Interviewer: The target is a plasmid stabilization protein from Candidatus Gottesmanbacteria: MKQIVFSTSFRKAYRERIVLHPHLVKLFRKKFKIFKSKDQVELYIHALGGRMTGQSAFFLDYDLRLVFKETKNSYIFIDIGTHPQVYQ

The starting binder is a nanobody: QVQLQESGGGLVQAGGSLRLSCAASGSTSNIFLVGWYRQAPGKEREQVAGIFRDGITGYADSVKGRFTISRDNDTVYLQMNSLKPEDTAVYYCAAKQPSPLRRFSSTEYWGQGTQVTVSS

Computed backbone of the complex, before any changes:
Amino acid sequence: MKQIVFSTSFRKAYRERIVLHPHLVKLFRKKFKIFKSKDQVELYIHALGGRMTGQSAFFLDYDLRLVFKETKNSYIFIDIGTHPQVYQ
Amino acid sequence: QVQLQESGGGLVQAGGSLRLSCAASGSTSNIFLVGWYRQAPGKEREQVAGIFRDGITGYADSVKGRFTISRDNDTVYLQMNSLKPEDTAVYYCAAKQPSPLRRFSSTEYWGQGTQVTVSS
Repeated sequence: MKQIVFSTSFRKAYRERIVLHPHLVKLFRKKFKIFKSKDQVELYIHALGGRMTGQSAFFLDYDLRLVFKETKNSYIFIDIGTHPQVYQ
Repeated sequence: QVQLQESGGGLVQAGGSLRLSCAASGSTSNIFLVGWYRQAPGKEREQVAGIFRDGITGYADSVKGRFTISRDNDTVYLQMNSLKPEDTAVYYCAAKQPSPLRRFSSTEYWGQGTQVTVSS
């Protein structure tokens, strides 16, 4: 498994949008465990296009998603939020 | 309330194909995710495929390239090609809606299941 790096922008988004909501913290932890596993079907990992080409996303729930980038040595978590928060 | 009805299961020889249908009725307008799951005897239920309202799909590694999920209005299909005996299971569809009780929570509805049996 490649190293997972939480970027400054991800940590800011997590603090502002997730940490104060215990059910979202629990949801993130569940999806993060799945991200580290072999069977990732529950995440719906997909590539992003347009100005976000080279990045990917997966879903935590209804309108909550995590944006990341894969490099040779790492996955870099970039953002977490609703569709308009992350995909504008 | 949402009701889900699966159809299309049956007995098929290895290498054959089946198409499962999951028809949703009731308060369906805000369903955002439909998934297909399967459970073989003595095993845990596992997700095999899913589709979001915006068309993003996901597949388990064991079915990639062989199964295709698609949606037409309130009906979700699972096209199963190149079937193998290890695909034998009860197949369930499940749908998720946003919960009215809490933001970023969802309510999940399940169908009754349809048996798929693949003979060698």

How does it sit?

Designer: All structures and binding effects here are computed, not measured. Numbering is sequential, not an antibody scheme. The binder's Leu33, Gln47, Phe52 and Ile56 cover the target's Val41, Tyr44, His46 and Phe59. Its Phe32 and Pro98 meet target Tyr62, while Phe104 in CDR3 rests on target Leu24, Leu64 and Thr82.

Interviewer: The first trial is Gly58 to Gln and Tyr59 to Phe in CDR2. Both originals graze target Val41, and Gly58 also Tyr44. Can I order it without worrying about losing binding?

Designer: No, predicted binding drops. The model cannot place this variant reliably, so contacts offer no explanation.

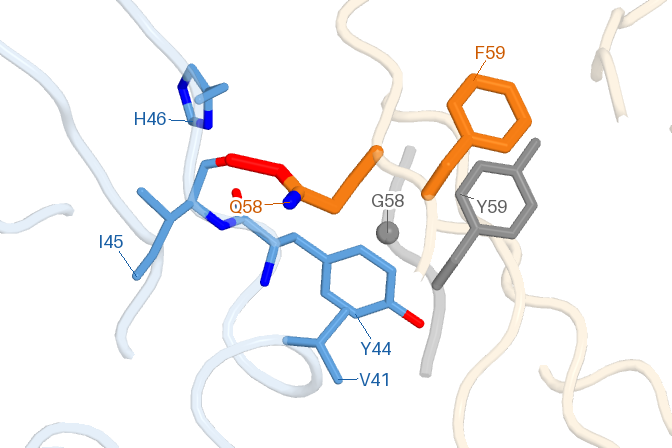
Gly58 to Gln and Tyr59 to Phe near target Val41 and Tyr44, with old side chains gray, new ones orange and target residues blue. Each close-up shows one of several predicted models, with close polar atoms joined by dashes; some don't hold up in repeat predictions, and the text doesn't count them.

Interviewer: Leu33 in CDR1 lies against target Tyr44, which Gly50 skims. Does Leu33 to Trp with Gly50 to Ile make a stronger partner?

Designer: No, a weaker one is predicted, with an uncertain pose. The added bulk may crowd Tyr44.

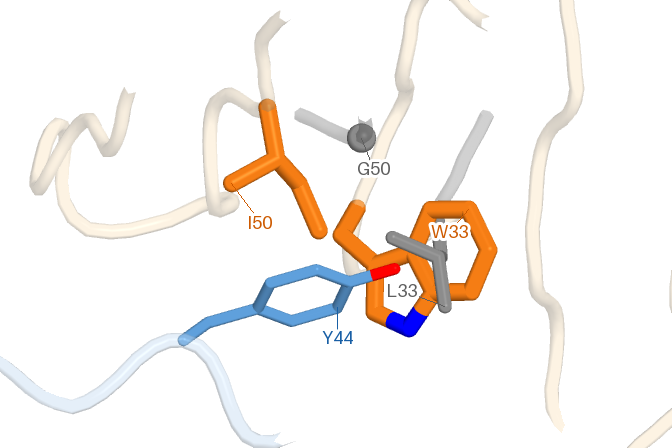
Leu33 to Trp and Gly50 to Ile beside target Tyr44.

Interviewer: Take those positions again, Leu33 to Met and Gly50 to Thr, plus Ile56 to Thr, where isoleucine touches target His46 and Phe59. Does that strengthen or weaken binding?

Designer: It is predicted to weaken it, again without a dependable pose. Position 50 may have little room.

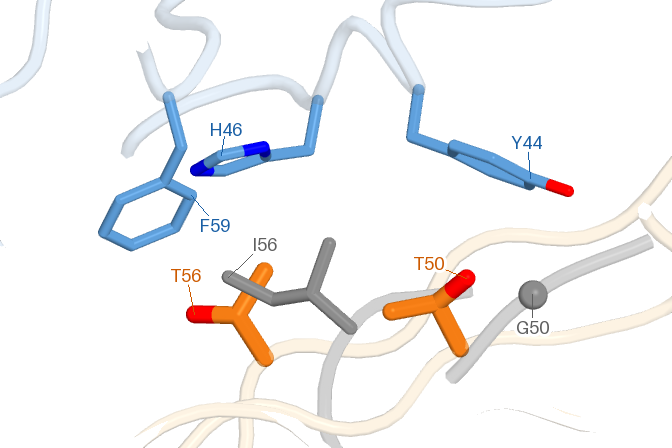
Ile56 to Thr and Gly50 to Thr near target Tyr44, His46 and Phe59.

Interviewer: Phe52 meets target Tyr44 and Phe59, and Phe104 the patch around Leu64. What happens with Phe52 to Glu and Phe104 to Gly?

Designer: Predicted binding gets weaker, and the placement is unreliable. Removing both rings probably leaves greasy target surface uncovered.

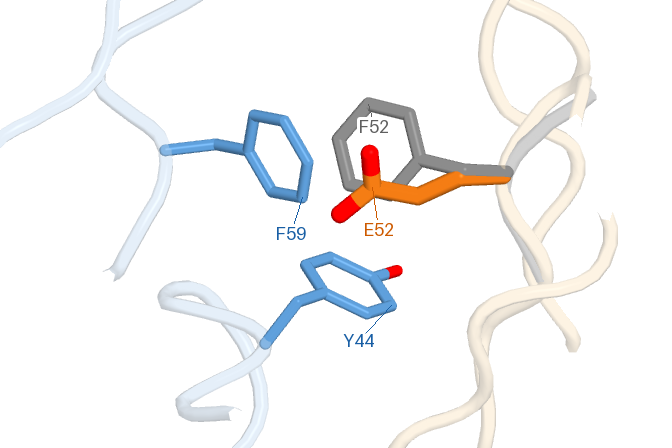
Phe52 to Glu, laid onto the earlier design's pose, with target Tyr44 and Phe59.

Interviewer: Gly58 grazes target Val41 and Tyr44, and Ser105 grazes target His23 and Asp61. Does Gly58 to Ala with Ser105 to Met help or hurt?

Designer: It helps greatly in the predictions, and both carry forward. Ala58 nestles against Val41 and Tyr44, and Met105 against His23. Binder Lys96 gains a salt bridge to Asp61, and Phe104 a backbone hydrogen bond to target Tyr62. The nonpolar additions probably fill gaps, though their shares are unknown.

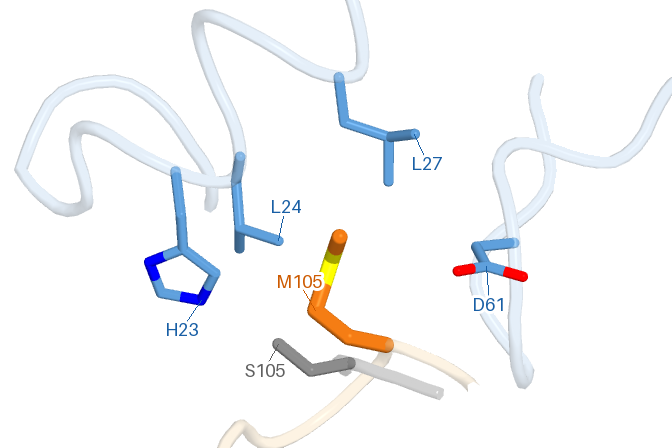
Ser105 to Met among target His23, Leu24, Leu27 and Asp61.

Interviewer: Now those same positions change, Ala58 to Phe and Met105 to Arg, with Thr57 to Leu, where threonine skims target Tyr44. Is that an upgrade over the best design so far?

Designer: No, it is a large predicted downgrade with no trustworthy pose. Since the glutamine variant also fared poorly, position 58 may fit only something small.

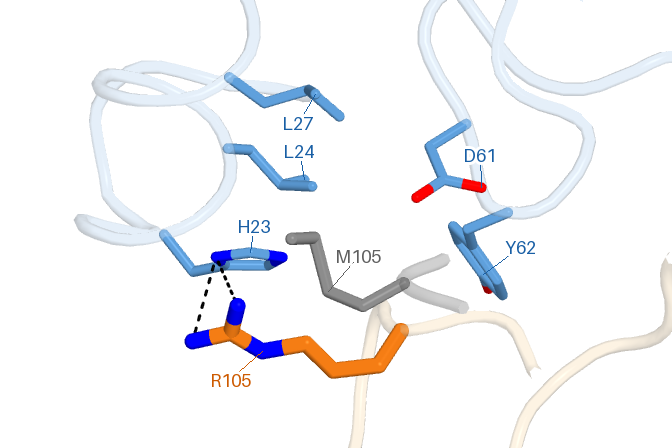
Met105 to Arg near target His23, Leu27 and Asp61.

Interviewer: Ile51 just reaches target Tyr44, and Tyr59 just reaches Val41. Can I order Ile51 to Leu with Tyr59 to Ala without losing binding?

Designer: No, expect a steep drop. Both light contacts persist, and Phe104 even gains target Asp63, so the contacts don't explain it.

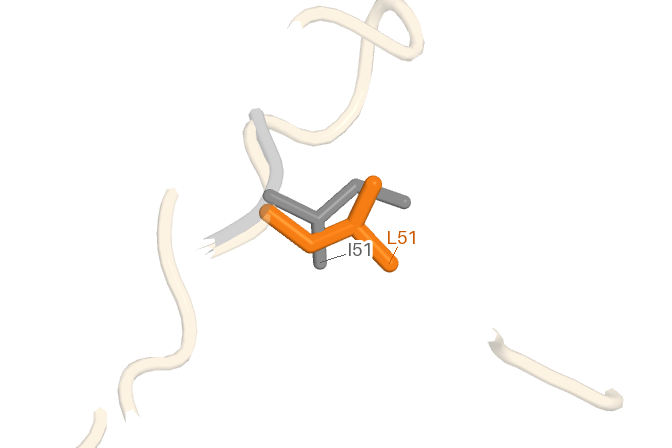
Ile51 to Leu, with no target residue close enough to draw.

Interviewer: Phe104 covers target Leu24, Leu64 and Thr82, and Met105 leans on His23. Does Phe104 to Tyr with Met105 to Ile make a stronger partner?

Designer: No, a much weaker one is predicted. Tyr104 loses Thr82 and the backbone bond to Tyr62, Ile105 makes no lasting contact, and binder Lys96 and Ser106 lose bonds to target Asp61. Branched isoleucine may shift the loop.

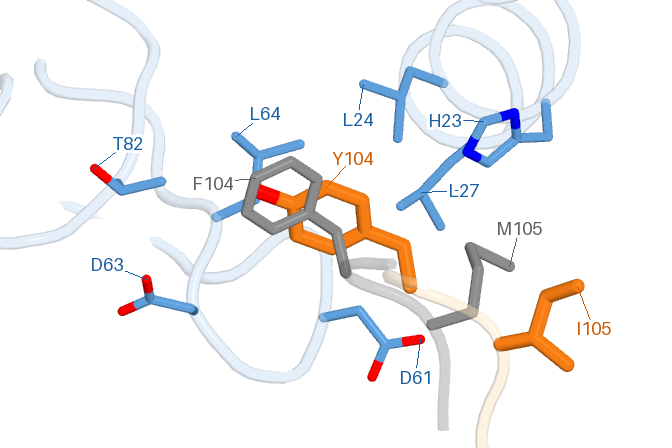
Phe104 to Tyr and Met105 to Ile near target His23, Leu24, Leu64 and Thr82.

Interviewer: Phe52 touches target Tyr44 and Phe59, and Pro98 touches Tyr62. Does Phe52 to Trp with Pro98 to Leu strengthen or weaken binding?

Designer: It is predicted to weaken it sharply. Both keep their partners, but Phe104's backbone bond and Met105's contact with His23 disappear. Rigid proline may hold CDR3 in shape.

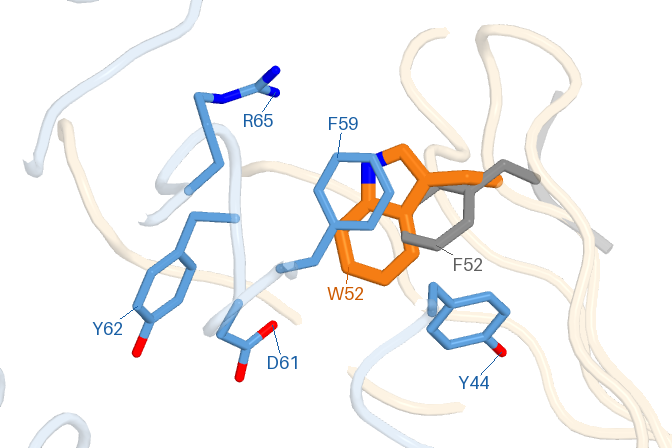
Phe52 to Trp near target Tyr44 and Phe59.

Interviewer: Arg102 rests on target His23, and Phe104 on the patch around Leu64. What happens with Arg102 to Tyr and Phe104 to Ile?

Designer: Modelled binding gets weaker. Tyr102 hydrogen-bonds to His23 and Ile104 adds a backbone bond to target Asp63, but Ile104 loses Leu24 and Thr82, and Lys96's salt bridge goes. Isoleucine seems too short to span the patch.

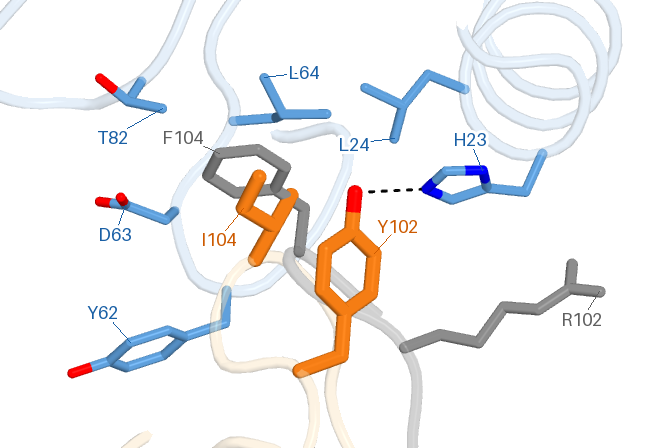
Phe104 to Ile and Arg102 to Tyr near target His23, Leu24, Leu64 and Thr82.

Interviewer: Phe32 lies against target Tyr62, and Arg102 against His23. Does Phe32 to Tyr with Arg102 to Asn help or hurt?

Designer: It hurts badly in the predictions. The pose is too uncertain to show why.

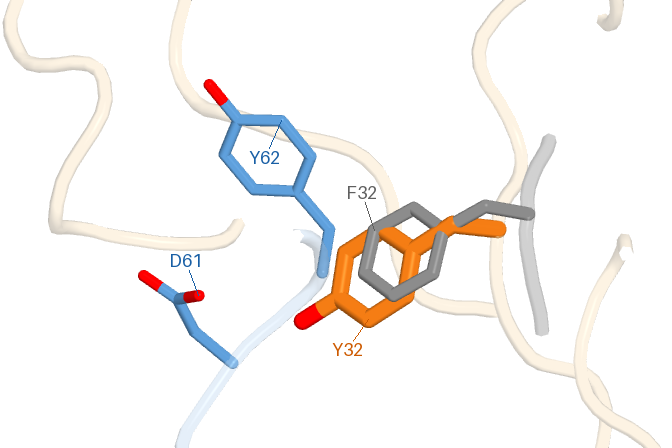
Phe32 to Tyr beside target Asp61 and Tyr62.

Interviewer: Next, Phe32 to Tyr comes with Gly50 to Arg and Phe52 to Leu. The originals touch target Tyr62, skim Tyr44, and cover Tyr44 and Phe59, respectively. Is it an upgrade?

Designer: No, it is a large predicted downgrade, without a settled pose. Either the hydroxyl at 32 or the bulk at 50 could be responsible.

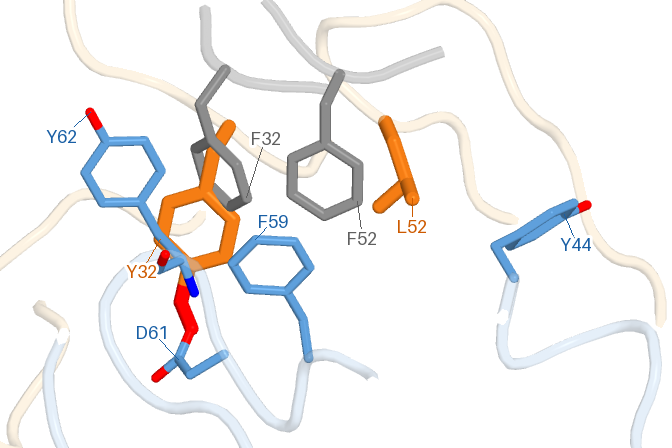
Phe32 to Tyr and Phe52 to Leu near target Tyr44, Phe59 and Tyr62.

Interviewer: Can I order Phe52 to Met, Leu101 to Arg and Thr107 to Ile without losing binding? Of the originals, only Phe52 has steady contacts, with target Tyr44 and Phe59.

Designer: Yes, predicted binding improves, and all three carry forward. Met52 keeps both partners, and the others still make no steady contact. Ile56 gains Tyr44 and Phe104 gains Asp63. Flexible methionine may let its neighbors settle, but the CDR3 substitutions could act indirectly.

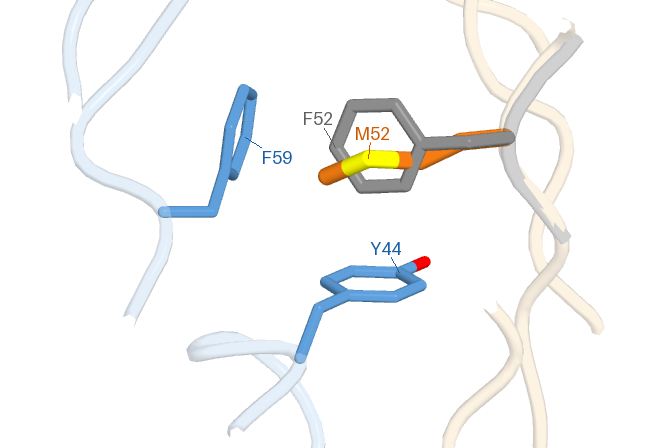
Phe52 to Met against target Tyr44 and Phe59.

Interviewer: Lys96 now only grazes target Asp61, Pro98 rests on Tyr62, and Arg103 skims His23 and Leu24. Do Lys96 to Val, Pro98 to Leu and Arg103 to Lys make a stronger partner?

Designer: No, a far weaker one is predicted, with no reliable placement. Losing the proline, or the positive charge near Asp61, may unsettle CDR3.

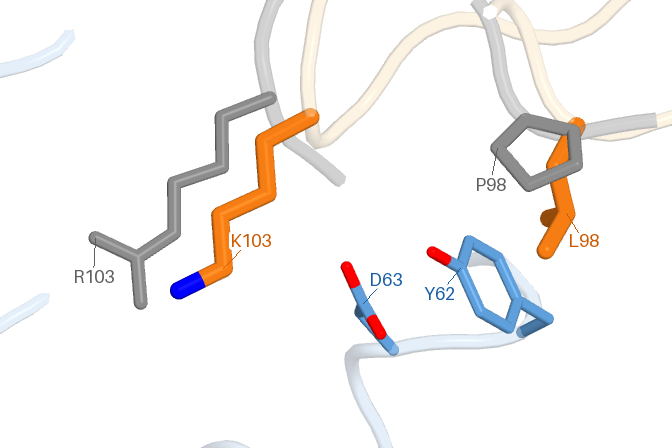
Arg103 to Lys and Pro98 to Leu near target Tyr62 and Asp63.

Interviewer: Ile51 and Thr57 brush target Tyr44, while Pro98 sits on Tyr62. Do Ile51 to Leu, Thr57 to Ile and Pro98 to Gly strengthen or weaken binding?

Designer: They are predicted to weaken it greatly. The light Tyr44 contacts remain, but Gly98 hardly reaches Tyr62, and the backbone bonds from Phe104 to Tyr62 and Ser106 to Asp61 vanish. Glycine probably loosens the loop.

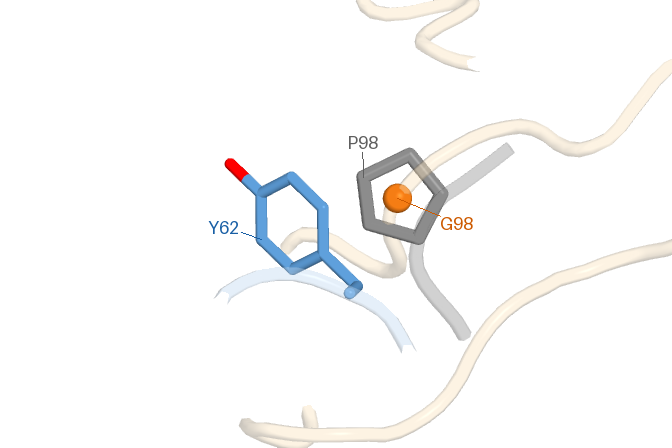
Pro98 to Gly beside target Tyr62.

Interviewer: Leu33 and Met52 both touch target Tyr44 and Phe59. What happens with Leu33 to Gln and Met52 to His?

Designer: Predicted binding improves, and both carry forward. Gln33 keeps only Tyr44 and His52 only Phe59, while Phe32 gains target Asp61. Binder Lys96 also nears the like-charged target Lys31. These polar side chains may suit a partly exposed aromatic surface, but the contacts don't clearly explain the gain.

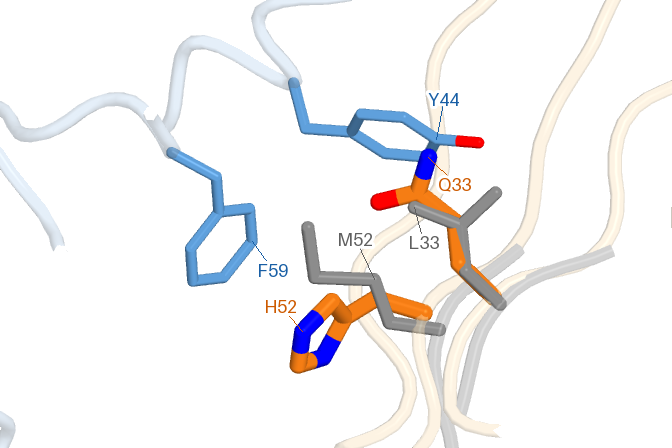
Met52 to His and Leu33 to Gln against target Tyr44 and Phe59.

Interviewer: Ile51's backbone now hydrogen-bonds to target Tyr44, Ile56 covers Tyr44, His46 and Phe59, and Phe104 holds its patch. Do Ile51 to Phe, Ile56 to Val and Phe104 to Tyr help or hurt?

Designer: Neither; predicted binding is about level, so none is kept. Phe51 loses the hydrogen bond, Val56 keeps its partners, and Tyr104 gives up only Asp63. Binder Asp54 gains a salt bridge to target Arg65, perhaps compensating. Tyrosine thus seems tolerable at 104, casting suspicion on Ile105 in the earlier trial.

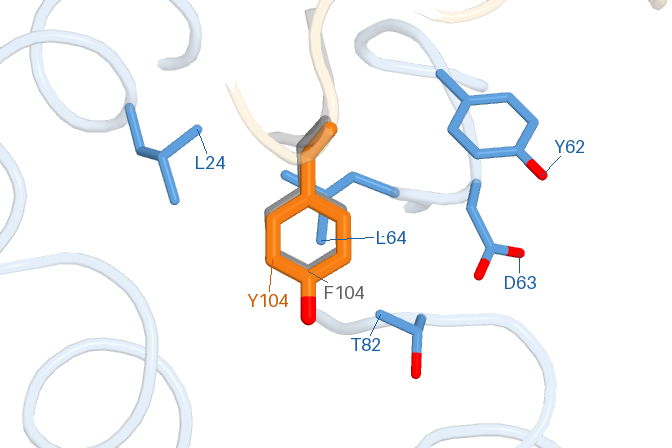
Phe104 to Tyr among target Leu24, Tyr62, Leu64 and Thr82.

Interviewer: Asp54 grazes target Phe59, and Arg102 rests on His23. Is Asp54 to Tyr with Arg102 to Asn an upgrade?

Designer: No, it is a predicted downgrade. Tyr54 only brushes target His83, and Asn102 swaps packing for a hydrogen bond to His23. Binder Arg53 gains target Tyr62 but approaches the like-charged Arg65, and Phe104 loses Thr82. That repulsion and lost packing may outweigh the gains.

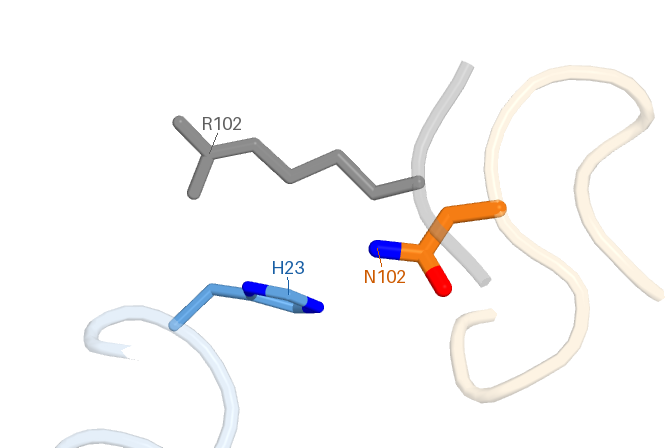
Arg102 to Asn beside target His23.

Interviewer: Which design comes out best overall?

Designer: The one carrying Gln33, His52, Ala58, Arg101, Met105 and Ile107. It is predicted to bind far better than the start, with a confidently modelled interface: QVQLQESGGGLVQAGGSLRLSCAASGSTSNIFQVGWYRQAPGKEREQVAGIHRDGITAYADSVKGRFTISRDNDTVYLQMNSLKPEDTAVYYCAAKQPSPRRRFMSIEYWGQGTQVTVSS

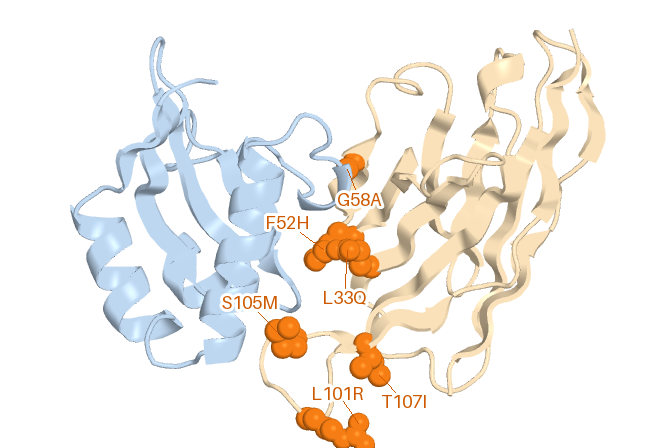
The final complex, target pale blue and binder pale orange, with side chains that differ from the start as orange spheres.

Interviewer: So what does this target want from a binder?

Designer: The predictions favor covering two patches. Around target Val41, Tyr44 and Phe59, they favor a small alanine at binder position 58, a branched nonpolar residue at 56, and Gln33 paired with His52, alongside the retained Gln47. Around target His23, Leu24 and Leu64, they favor an aromatic ring at 104, flexible methionine at 105 and arginine at 102. Between the patches, Phe32 and Pro98 rest on target Tyr62, Phe104's backbone bonds to it, and Lys96 and Ser106 engage Asp61.

They disfavor bulk at 50 or 58, tyrosine at 32, leucine at 51, replacing Pro98 and shrinking Phe104. Every trial combines substitutions, so each of these preferences is an inference.